# Reading the interface between a minibinder and a DUF4864 protein

The surface this binder covers runs from an arginine-rich helical stretch, across a loop, to strands that mix hydrophobic and charged side chains. It belongs to a DUF4864 domain-containing protein from Haloferacales, and the 74-residue minibinder lays its second and third helices against it. Every structure and outcome here reflects how a computational model sees the interface, and none comes from an experiment.

Target sequence: MNEQYRRHGLPRPTPERSPAEVVELQLESLERNDNPYLGSGIETTYAFASAKRRRASGSLERFTRAARSDVYRPLLDYDRAATTPVEVSGDTARQEVVVVTPDGEEVRYEFRLSRQRGGEHDGCWLTDDIVPME

Starting binder: SLVEELKKMSMKQMHEYFNNVMSTLGQYGENLVEEAEKNGKSVEEAYEKIKVFEKIYDELFDAIRNIVKEQKAQ

In silico complex, binder last:
């Protein structure tokens, strides 16, 4: 019942998604943050957030506020993005991302991911952190 | 003070500090609920403590946001 609203039609974690695909999917969703609906990009990013990240973020409301902060705002509706090759070590992965805002500002982040063991998302790669880089 | 200590940090350090504090409080909150349910105790006390953690989130978030805004304005 409660799962049938906004979540339908947005990408969901699956074990078949590689860590690089998880990062790319989030970037695509954030590039058009309000398509198909207001804040759907942020909601997708939250859906791919690990339990650890969700605990640190609290509610979706607080996660959204952080995503719209000066630190993370450049990820929303960016003009273009570039990534380095993902670096995988066992059940952890890191990938550097540079976004260019419509104003021409280049902003760097490091996505940190882990492969889940057990639970609802067993075998899935989820985002533990998006670390702002200089 | 905490604000003075935060101002000495880089943006990455402030981010890591925030996440470490809030991840710890979030895990503690989940443990409080689990303990109450497991022991047949009222969950209301656990949720009251979680509300305090949410207030800590809001205050720490605002403090860091203000520091970052001041640093970018320079």
């Amino acid at each position: 019942m409660n799962e049938q609203y906004r979540r339908h039609g947005l990408p969901r974690p699956t074990p078949e998604r590689s860590p690089a695909e998880v990062v790319e999917l989030q970037l695509e969703s954030l590039e058009r943050n309000d398509n198909p609906y207001l804040g759907s990009g942020i909601e997708t990013t939250y859906a791919f957030a690990s339990a650890k990240r969700r605990r640190a973020s609290g509610s979706l409301e607080r996660f959204t506020r952080a995503a719209r902060s000066d630190v993370y705002r450049p990820l929303l509706d960016y003009d273009r993005a570039a990534t380095t090759p993902v670096e995988v070590s066992g059940d952890t992965a890191r990938q550097e991302v540079v976004v260019v805002t419509p104003d021409g500002e280049e902003v760097r982040y490091e996505f940190r991911l882990s492969r889940q063991r057990g639970g609802e998302h067993d075998g899935c790669w989820l985002t533990d952190d998006i670390v702002p880089m200089e | 003070s905490l604000v003075e200590e935060l101002k000495k940090m880089s943006m990455k350090q402030m981010h890591e500090y925030f996440n470490n504090v809030m991840s710890t409080l979030g895990q503690y909150g989940e443990n409080l609920v689990e303990e109450a349910e497991k022991n047949g105790k009222s969950v209301e006390e656990a949720y009251e403590k979680i509300k305090v953690f949410e207030k800590i989130y809001d205050e720490l978030f605002d403090a860091i946001r203000n520091i970052v805004k001041e640093q970018k304005a320079q």

Each variant is made from the template, meaning the best design so far, and is compared with it.

## Asparagine in place of His15, histidine in place of Val68

With asparagine in place of His15 and histidine in place of Val68, predicted binding is greatly reduced. The binder's His15, on helix 2, hydrogen-bonds to target Tyr72 and Asp129 and lies against Val131 and Pro132, whereas its Val68, on helix 3, only grazes the target loop. The variant cannot be placed reliably. Losing the histidine is a plausible cause, but the mutations are not separated.

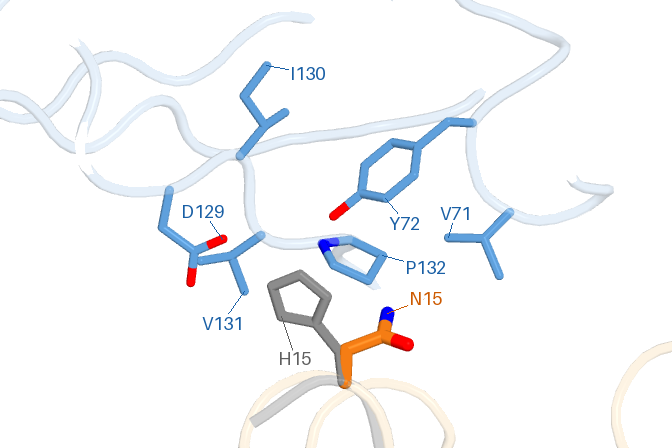
Asparagine (orange) in place of His15 (gray), overlaid on the template pose near target Tyr72, Asp129, Val131 and Pro132 (blue). Only one of the repeated predictions is pictured each time, with dashes for its possible hydrogen bonds; the discussion ignores those that don't recur across predictions.

## Tyrosine in place of Phe18

Tyrosine in place of Phe18 is predicted to impair binding severely. This helix 2 ring only brushes target Ala56, yet adding a hydroxyl leaves no dependable binding mode. So light a contact does not explain the loss.

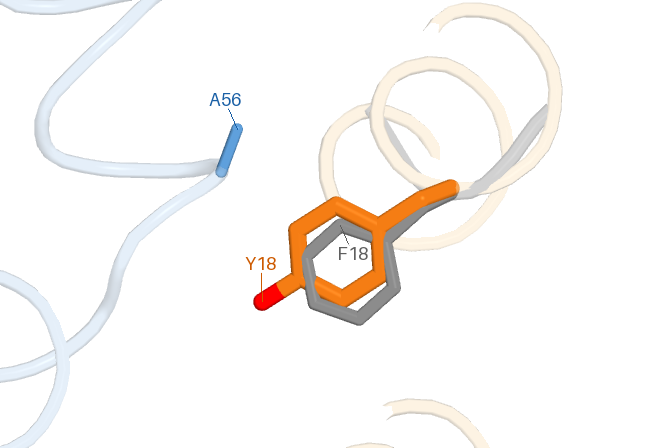
Tyrosine in place of Phe18, overlaid on the template pose beside target Ala56.

## Leucine in place of Ser23, isoleucine in place of Phe61

The modelled interface deteriorates sharply with leucine in place of Ser23 and isoleucine in place of Phe61. Binder Ser23 skims target Lys52, Arg55 and Ala56 from helix 2, while Phe61 on helix 3 rests on target Arg65 and Ala66. The variant's placement is uncertain, and either added bulk at 23 or the missing ring at 61 could be responsible.

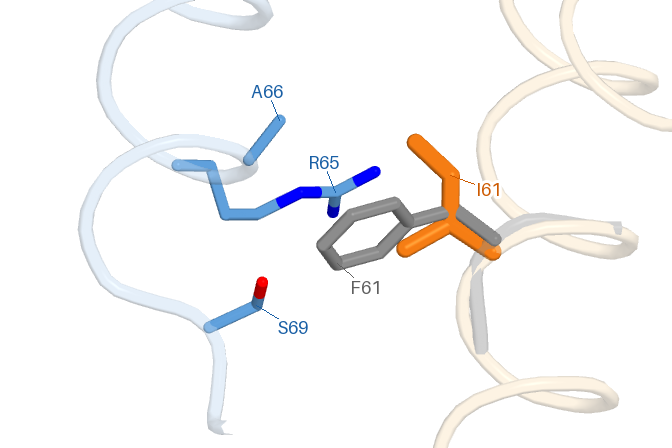
Isoleucine in place of Phe61, overlaid on the template pose by target Arg65, Ala66 and Ser69.

## Glutamate in place of Tyr57

Predicted binding is much weaker with glutamate in place of Tyr57. The helix 3 tyrosine lies against target Ser57 and Arg62 and hydrogen-bonds to the Arg62 backbone. An acid might seem a natural partner for arginine, but no convincing complex results, suggesting that the broad ring matters more here than charge.

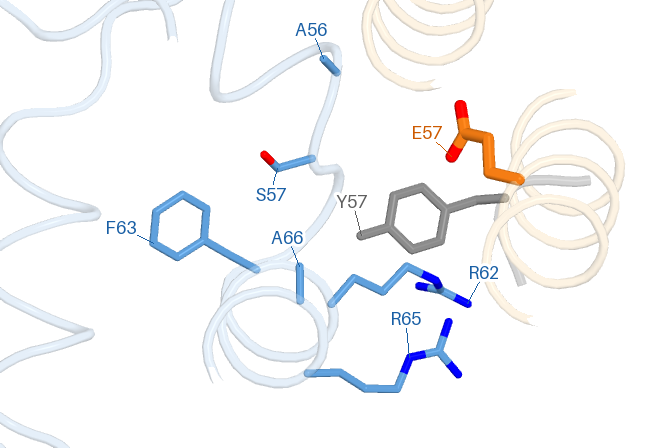
Glutamate in place of Tyr57, overlaid on the template pose near target Ser57 and Arg62.

## Glutamate in place of Val68

Glutamate in place of Val68 is predicted to be very harmful. The valine lightly touches target Asp70 and Val71, and the variant has no settled position. A carboxylate may be repelled by the aspartate while offering little to its hydrophobic neighbour.

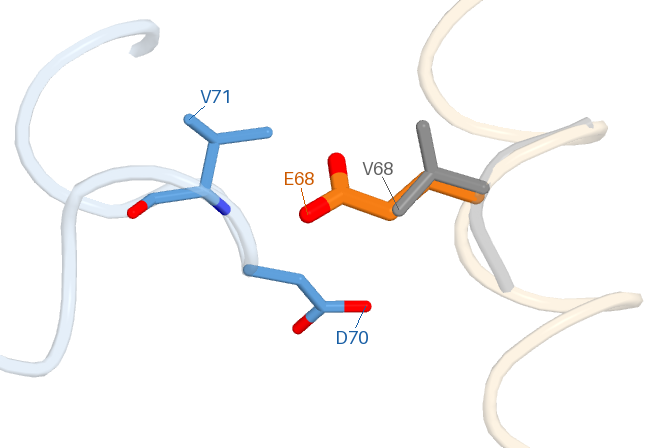
Glutamate in place of Val68, overlaid on the template pose by target Asp70 and Val71.

## Tryptophan in place of Asp58

With tryptophan in place of Asp58, predicted binding is sharply reduced. From helix 3, the aspartate forms salt bridges with target Arg62 and Arg65. A bulky neutral ring cannot balance those charges, which probably explains why the binder no longer docks convincingly.

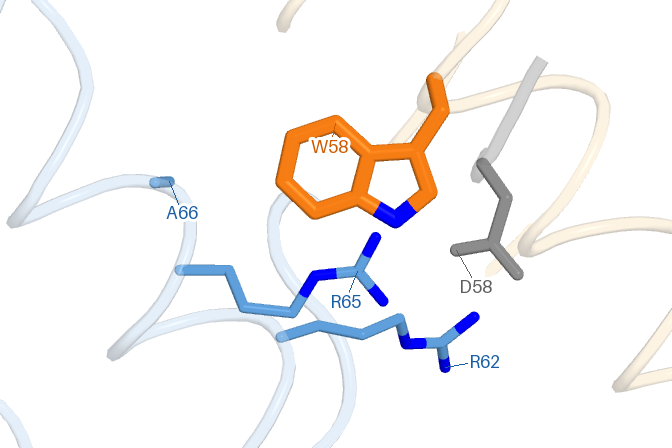
Tryptophan in place of Asp58, with target Arg62, Arg65 and Ala66.

## Proline in place of Phe18, phenylalanine in place of Lys72

Together, proline in place of Phe18 and phenylalanine in place of Lys72 are predicted to impair binding greatly. No reliable complex emerges. Proline may distort helix 2, and phenylalanine cannot make the lysine's hydrogen bond from helix 3 to the backbone of target Asp70. Either could contribute.

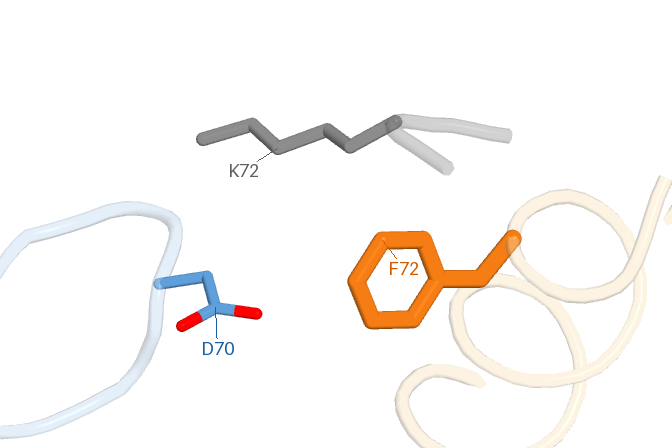
Phenylalanine in place of Lys72, overlaid on the template pose beside target Asp70.

## Aspartate in place of Glu16

Aspartate in place of Glu16 leaves predicted binding essentially unchanged. The helix 2 glutamate scarcely reaches target Arg112, and the shorter acid makes no consistent contact, so little seems to be at stake. The template keeps glutamate.

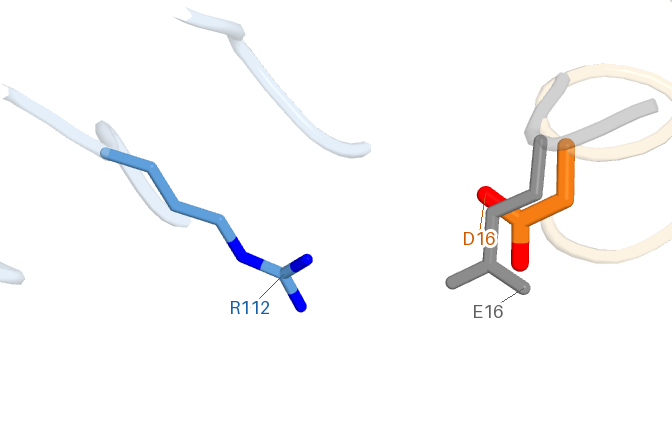
Aspartate in place of Glu16, with target Arg112.

## Tryptophan in place of Phe61

Predicted binding is weaker with tryptophan in place of Phe61. Phenylalanine sits against target Arg65 and Ala66, whereas the larger ring leaves the binder's placement in doubt. Aromatic character alone appears insufficient, and size or shape probably matters too.

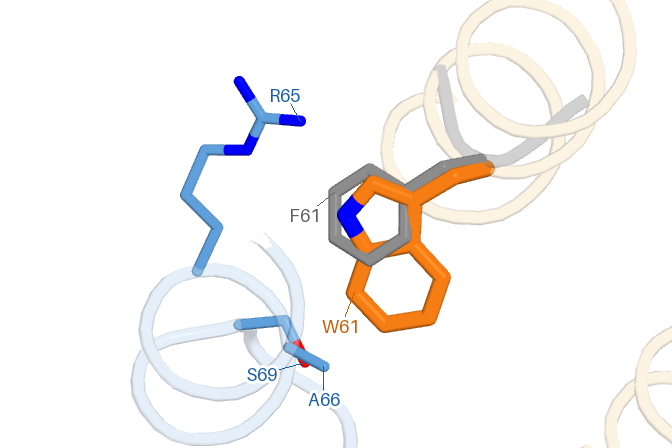
Tryptophan in place of Phe61, with target Arg65, Ala66 and Ser69.

## Valine in place of Asp58

Valine in place of Asp58 makes the modelled interface deteriorate badly. It cannot pair with target Arg62 and Arg65, and no trustworthy arrangement is found. Small and large neutral side chains both fare poorly here, pointing to the lost charge as the common cause.

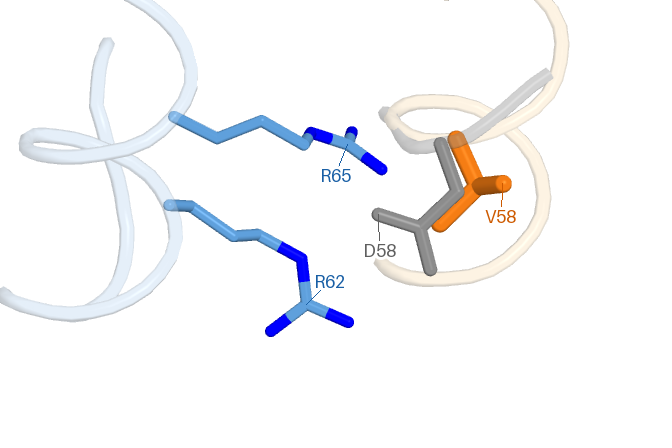
Valine in place of Asp58, overlaid on the template pose near target Arg62 and Arg65.

## Tryptophan in place of Tyr57

With tryptophan in place of Tyr57, predicted binding is greatly improved. The indole keeps the packing against target Ser57 and Arg62, while hydrogen bonding shifts from the backbone of Arg62 to that of Ala56 and Ser57. A wider ring with its own NH donor seems well suited to this mix of arginine side chain and exposed backbone. This variant becomes the template.

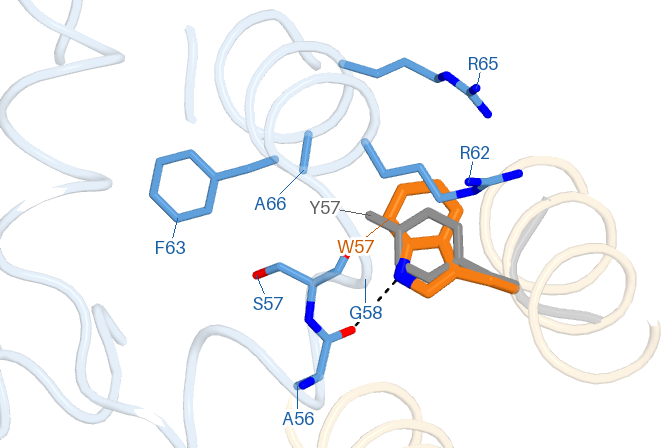
Tryptophan in place of Tyr57, with target Ala56, Ser57 and Arg62.

## Methionine in place of Asn19

Methionine in place of Asn19 is predicted to be helpful. The asparagine, on helix 2, hydrogen-bonds to target Asp129; methionine instead lies against both Asp129 and Ala56. The added nonpolar contact apparently outweighs the lost bond, and the mutation is carried forward.

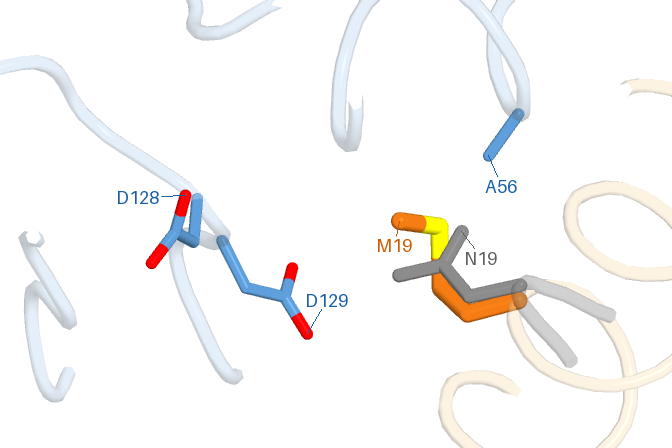
Methionine in place of Asn19, with target Ala56, Asp128 and Asp129.

## Isoleucine in place of Met19, lysine in place of Arg65

Isoleucine in place of Met19, combined with lysine in place of the binder's Arg65, is predicted to be harmless but no real gain. Isoleucine retains the packing on target Ala56 and gives up Asp129, while neither residue at binder position 65 engages the target consistently. Covering Ala56 may therefore be the main job of position 19. Neither mutation is kept.

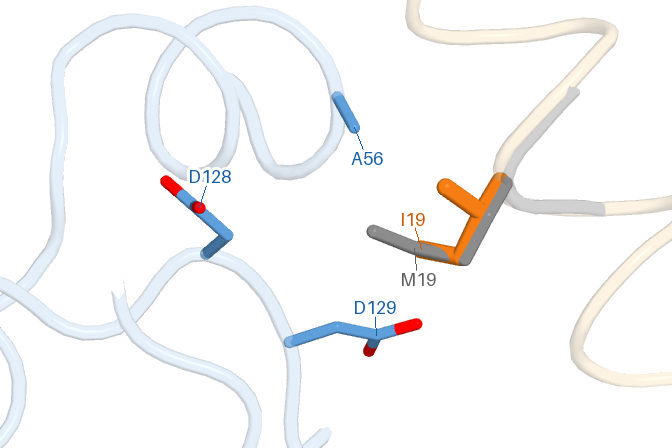
Isoleucine in place of Met19, with target Ala56, Asp128 and Asp129.

## Glutamine in place of Trp57

Predicted binding is far weaker with glutamine in place of Trp57. The indole's packing and backbone hydrogen bonds give way to glancing contact with target Arg55 and Arg62. Farther off, binder Met11 loses target Val71, and binder Lys12 loses target Val131 and Met133, suggesting that the ring helps seat the whole binder.

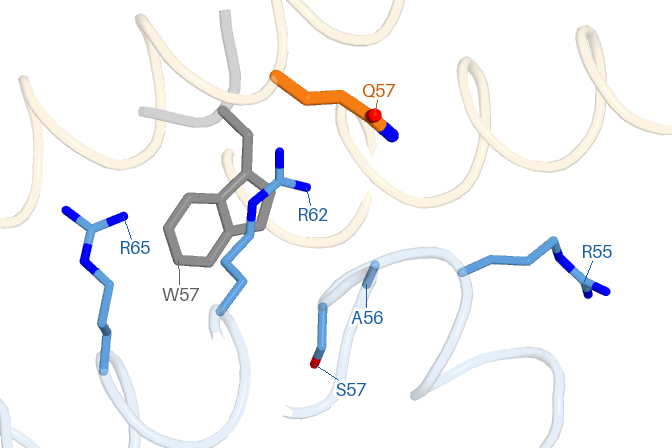
Glutamine in place of Trp57, with target Arg55, Ala56, Ser57 and Arg62.

## Threonine in place of Ser10, glutamate in place of His15

Threonine in place of Ser10 and glutamate in place of His15 are together predicted to be very harmful. The complex becomes poorly defined. Ser10, in a binder loop, hardly meets target Glu134, so suspicion falls on position 15, where an acid would replace a well-packed ring beside target Asp129. The pairing leaves that unproven.

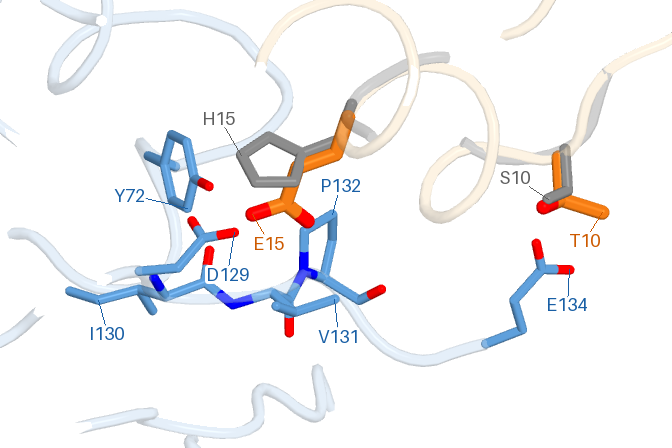
Glutamate in place of His15 and threonine in place of Ser10, overlaid on the template pose near target Tyr72, Asp129 and Glu134.

## Glutamine in place of Trp57, isoleucine in place of Val68

The modelled interface deteriorates severely with glutamine in place of Trp57 and isoleucine in place of Val68. In this template, binder Val68 rests on target Val71, but the variant's contacts cannot be read with confidence. Glutamine alone already causes a large loss, so this says little about isoleucine except that it offers no rescue.

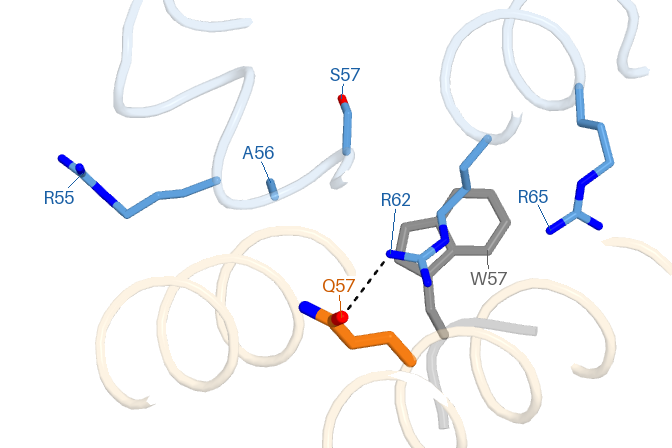
Glutamine in place of Trp57, shown with target Ala56, Ser57, Arg62 and Arg65.

## Valine in place of Met11, glycine in place of Ser23

Predicted binding is stronger with valine in place of Met11 and glycine in place of Ser23, both on helix 2. Valine covers target Val71 and Pro132 as methionine does, and glycine, like serine, only grazes target Ala56. Binder Trp57 even loses its hydrogen bond to the target Ser57 backbone. The contacts do not explain the gain, and neither mutation can be credited alone. Both enter the template.

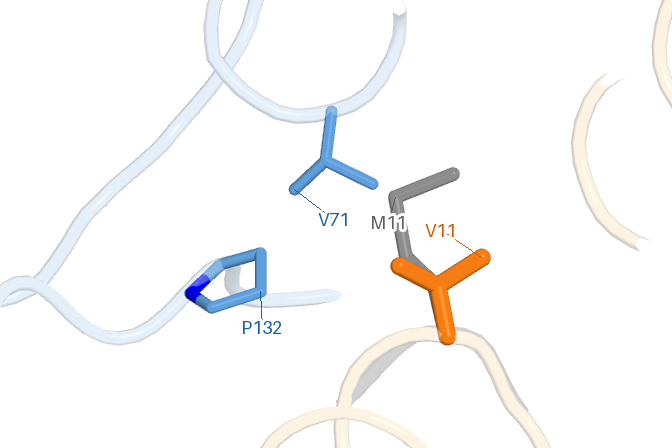
Valine in place of Met11, with target Val71 and Pro132.

## Arginine in place of Gly26

Arginine in place of Gly26 is predicted to impair binding. Where the helix 2 glycine just touches target Arg55, arginine packs against it and hydrogen-bonds to the backbone of Arg55 and Ala56. Binder Glu54 also gains a salt bridge with target Arg62. However, the new positive charge sits near that same Arg62, and binder Phe61 loses its packing on target Ser69. These costs seem to outweigh the gains, and glycine stays.

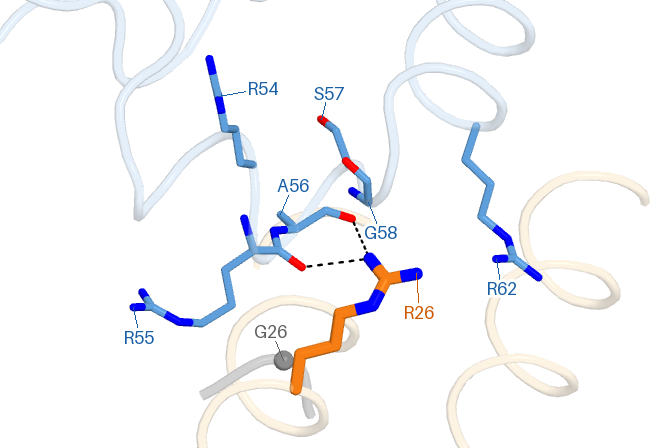
Arginine in place of Gly26, with target Arg55, Ala56 and Arg62.

## Aspartate in place of Glu30

With aspartate in place of Glu30, predicted binding is about the same. Either acid on helix 2 packs against target Arg55 and forms a salt bridge with it, perhaps because the flexible arginine absorbs the difference in length. The template retains glutamate.

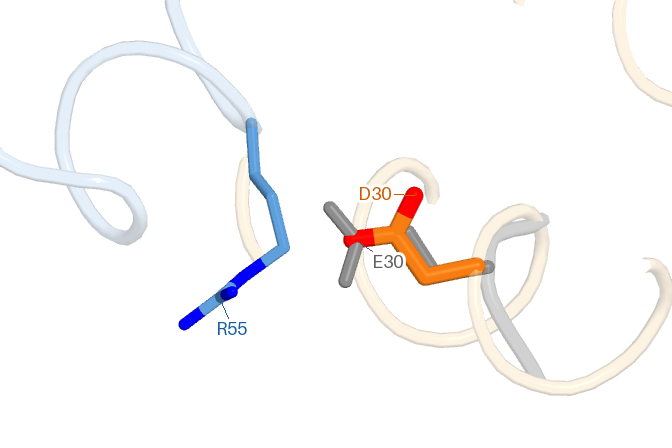
Aspartate in place of Glu30, with target Arg55.

## The resulting design and what the predictions favor

The best design carries valine in place of Met11, methionine in place of Asn19, glycine in place of Ser23 and tryptophan in place of Tyr57. Its predicted binding is much stronger than that of the starting binder, and its interface is modelled with confidence.

Final binder: SLVEELKKMSVKQMHEYFMNVMGTLGQYGENLVEEAEKNGKSVEEAYEKIKVFEKIWDELFDAIRNIVKEQKAQ

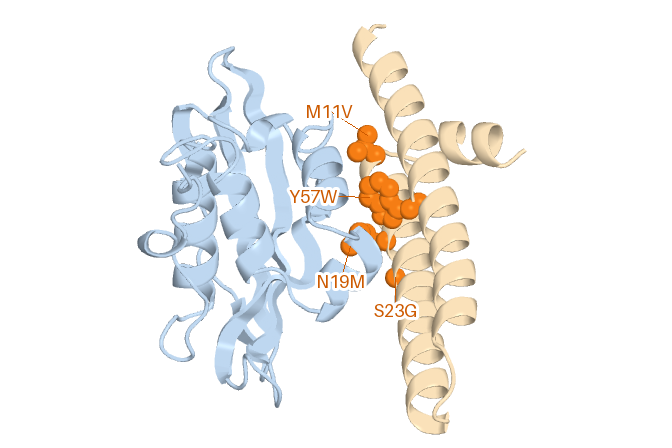
The final complex, with the target pale blue, the binder pale orange and the side chains that differ from the start as orange spheres.

On binder helix 3, the predictions favor aromatic rings and acids against the target's arginines. Position 57 does best with tryptophan, which covers target Ser57 and Arg62 and hydrogen-bonds to the Ala56 backbone. Position 58 favors aspartate, paired with target Arg62 and Arg65, and binder Asp62 also pairs with the latter. Phenylalanine suits position 61, over target Arg65, Ala66 and Ser69, and valine suits 68, against target Val71.

On helix 2, they favor keeping histidine at 15 for target Tyr72 and Asp129, and phenylalanine at 18. Position 19 prefers a hydrophobic side chain on target Ala56, and 30 accepts either acid for target Arg55. Valine at 11 and glycine at 23 are supported as a pair.

The predictions argue against trading the ring at 57 for a flexible polar side chain, removing the charge at 58, enlarging the rings at 18 or 61, and placing like charges together, as with glutamate at 68 or arginine at 26.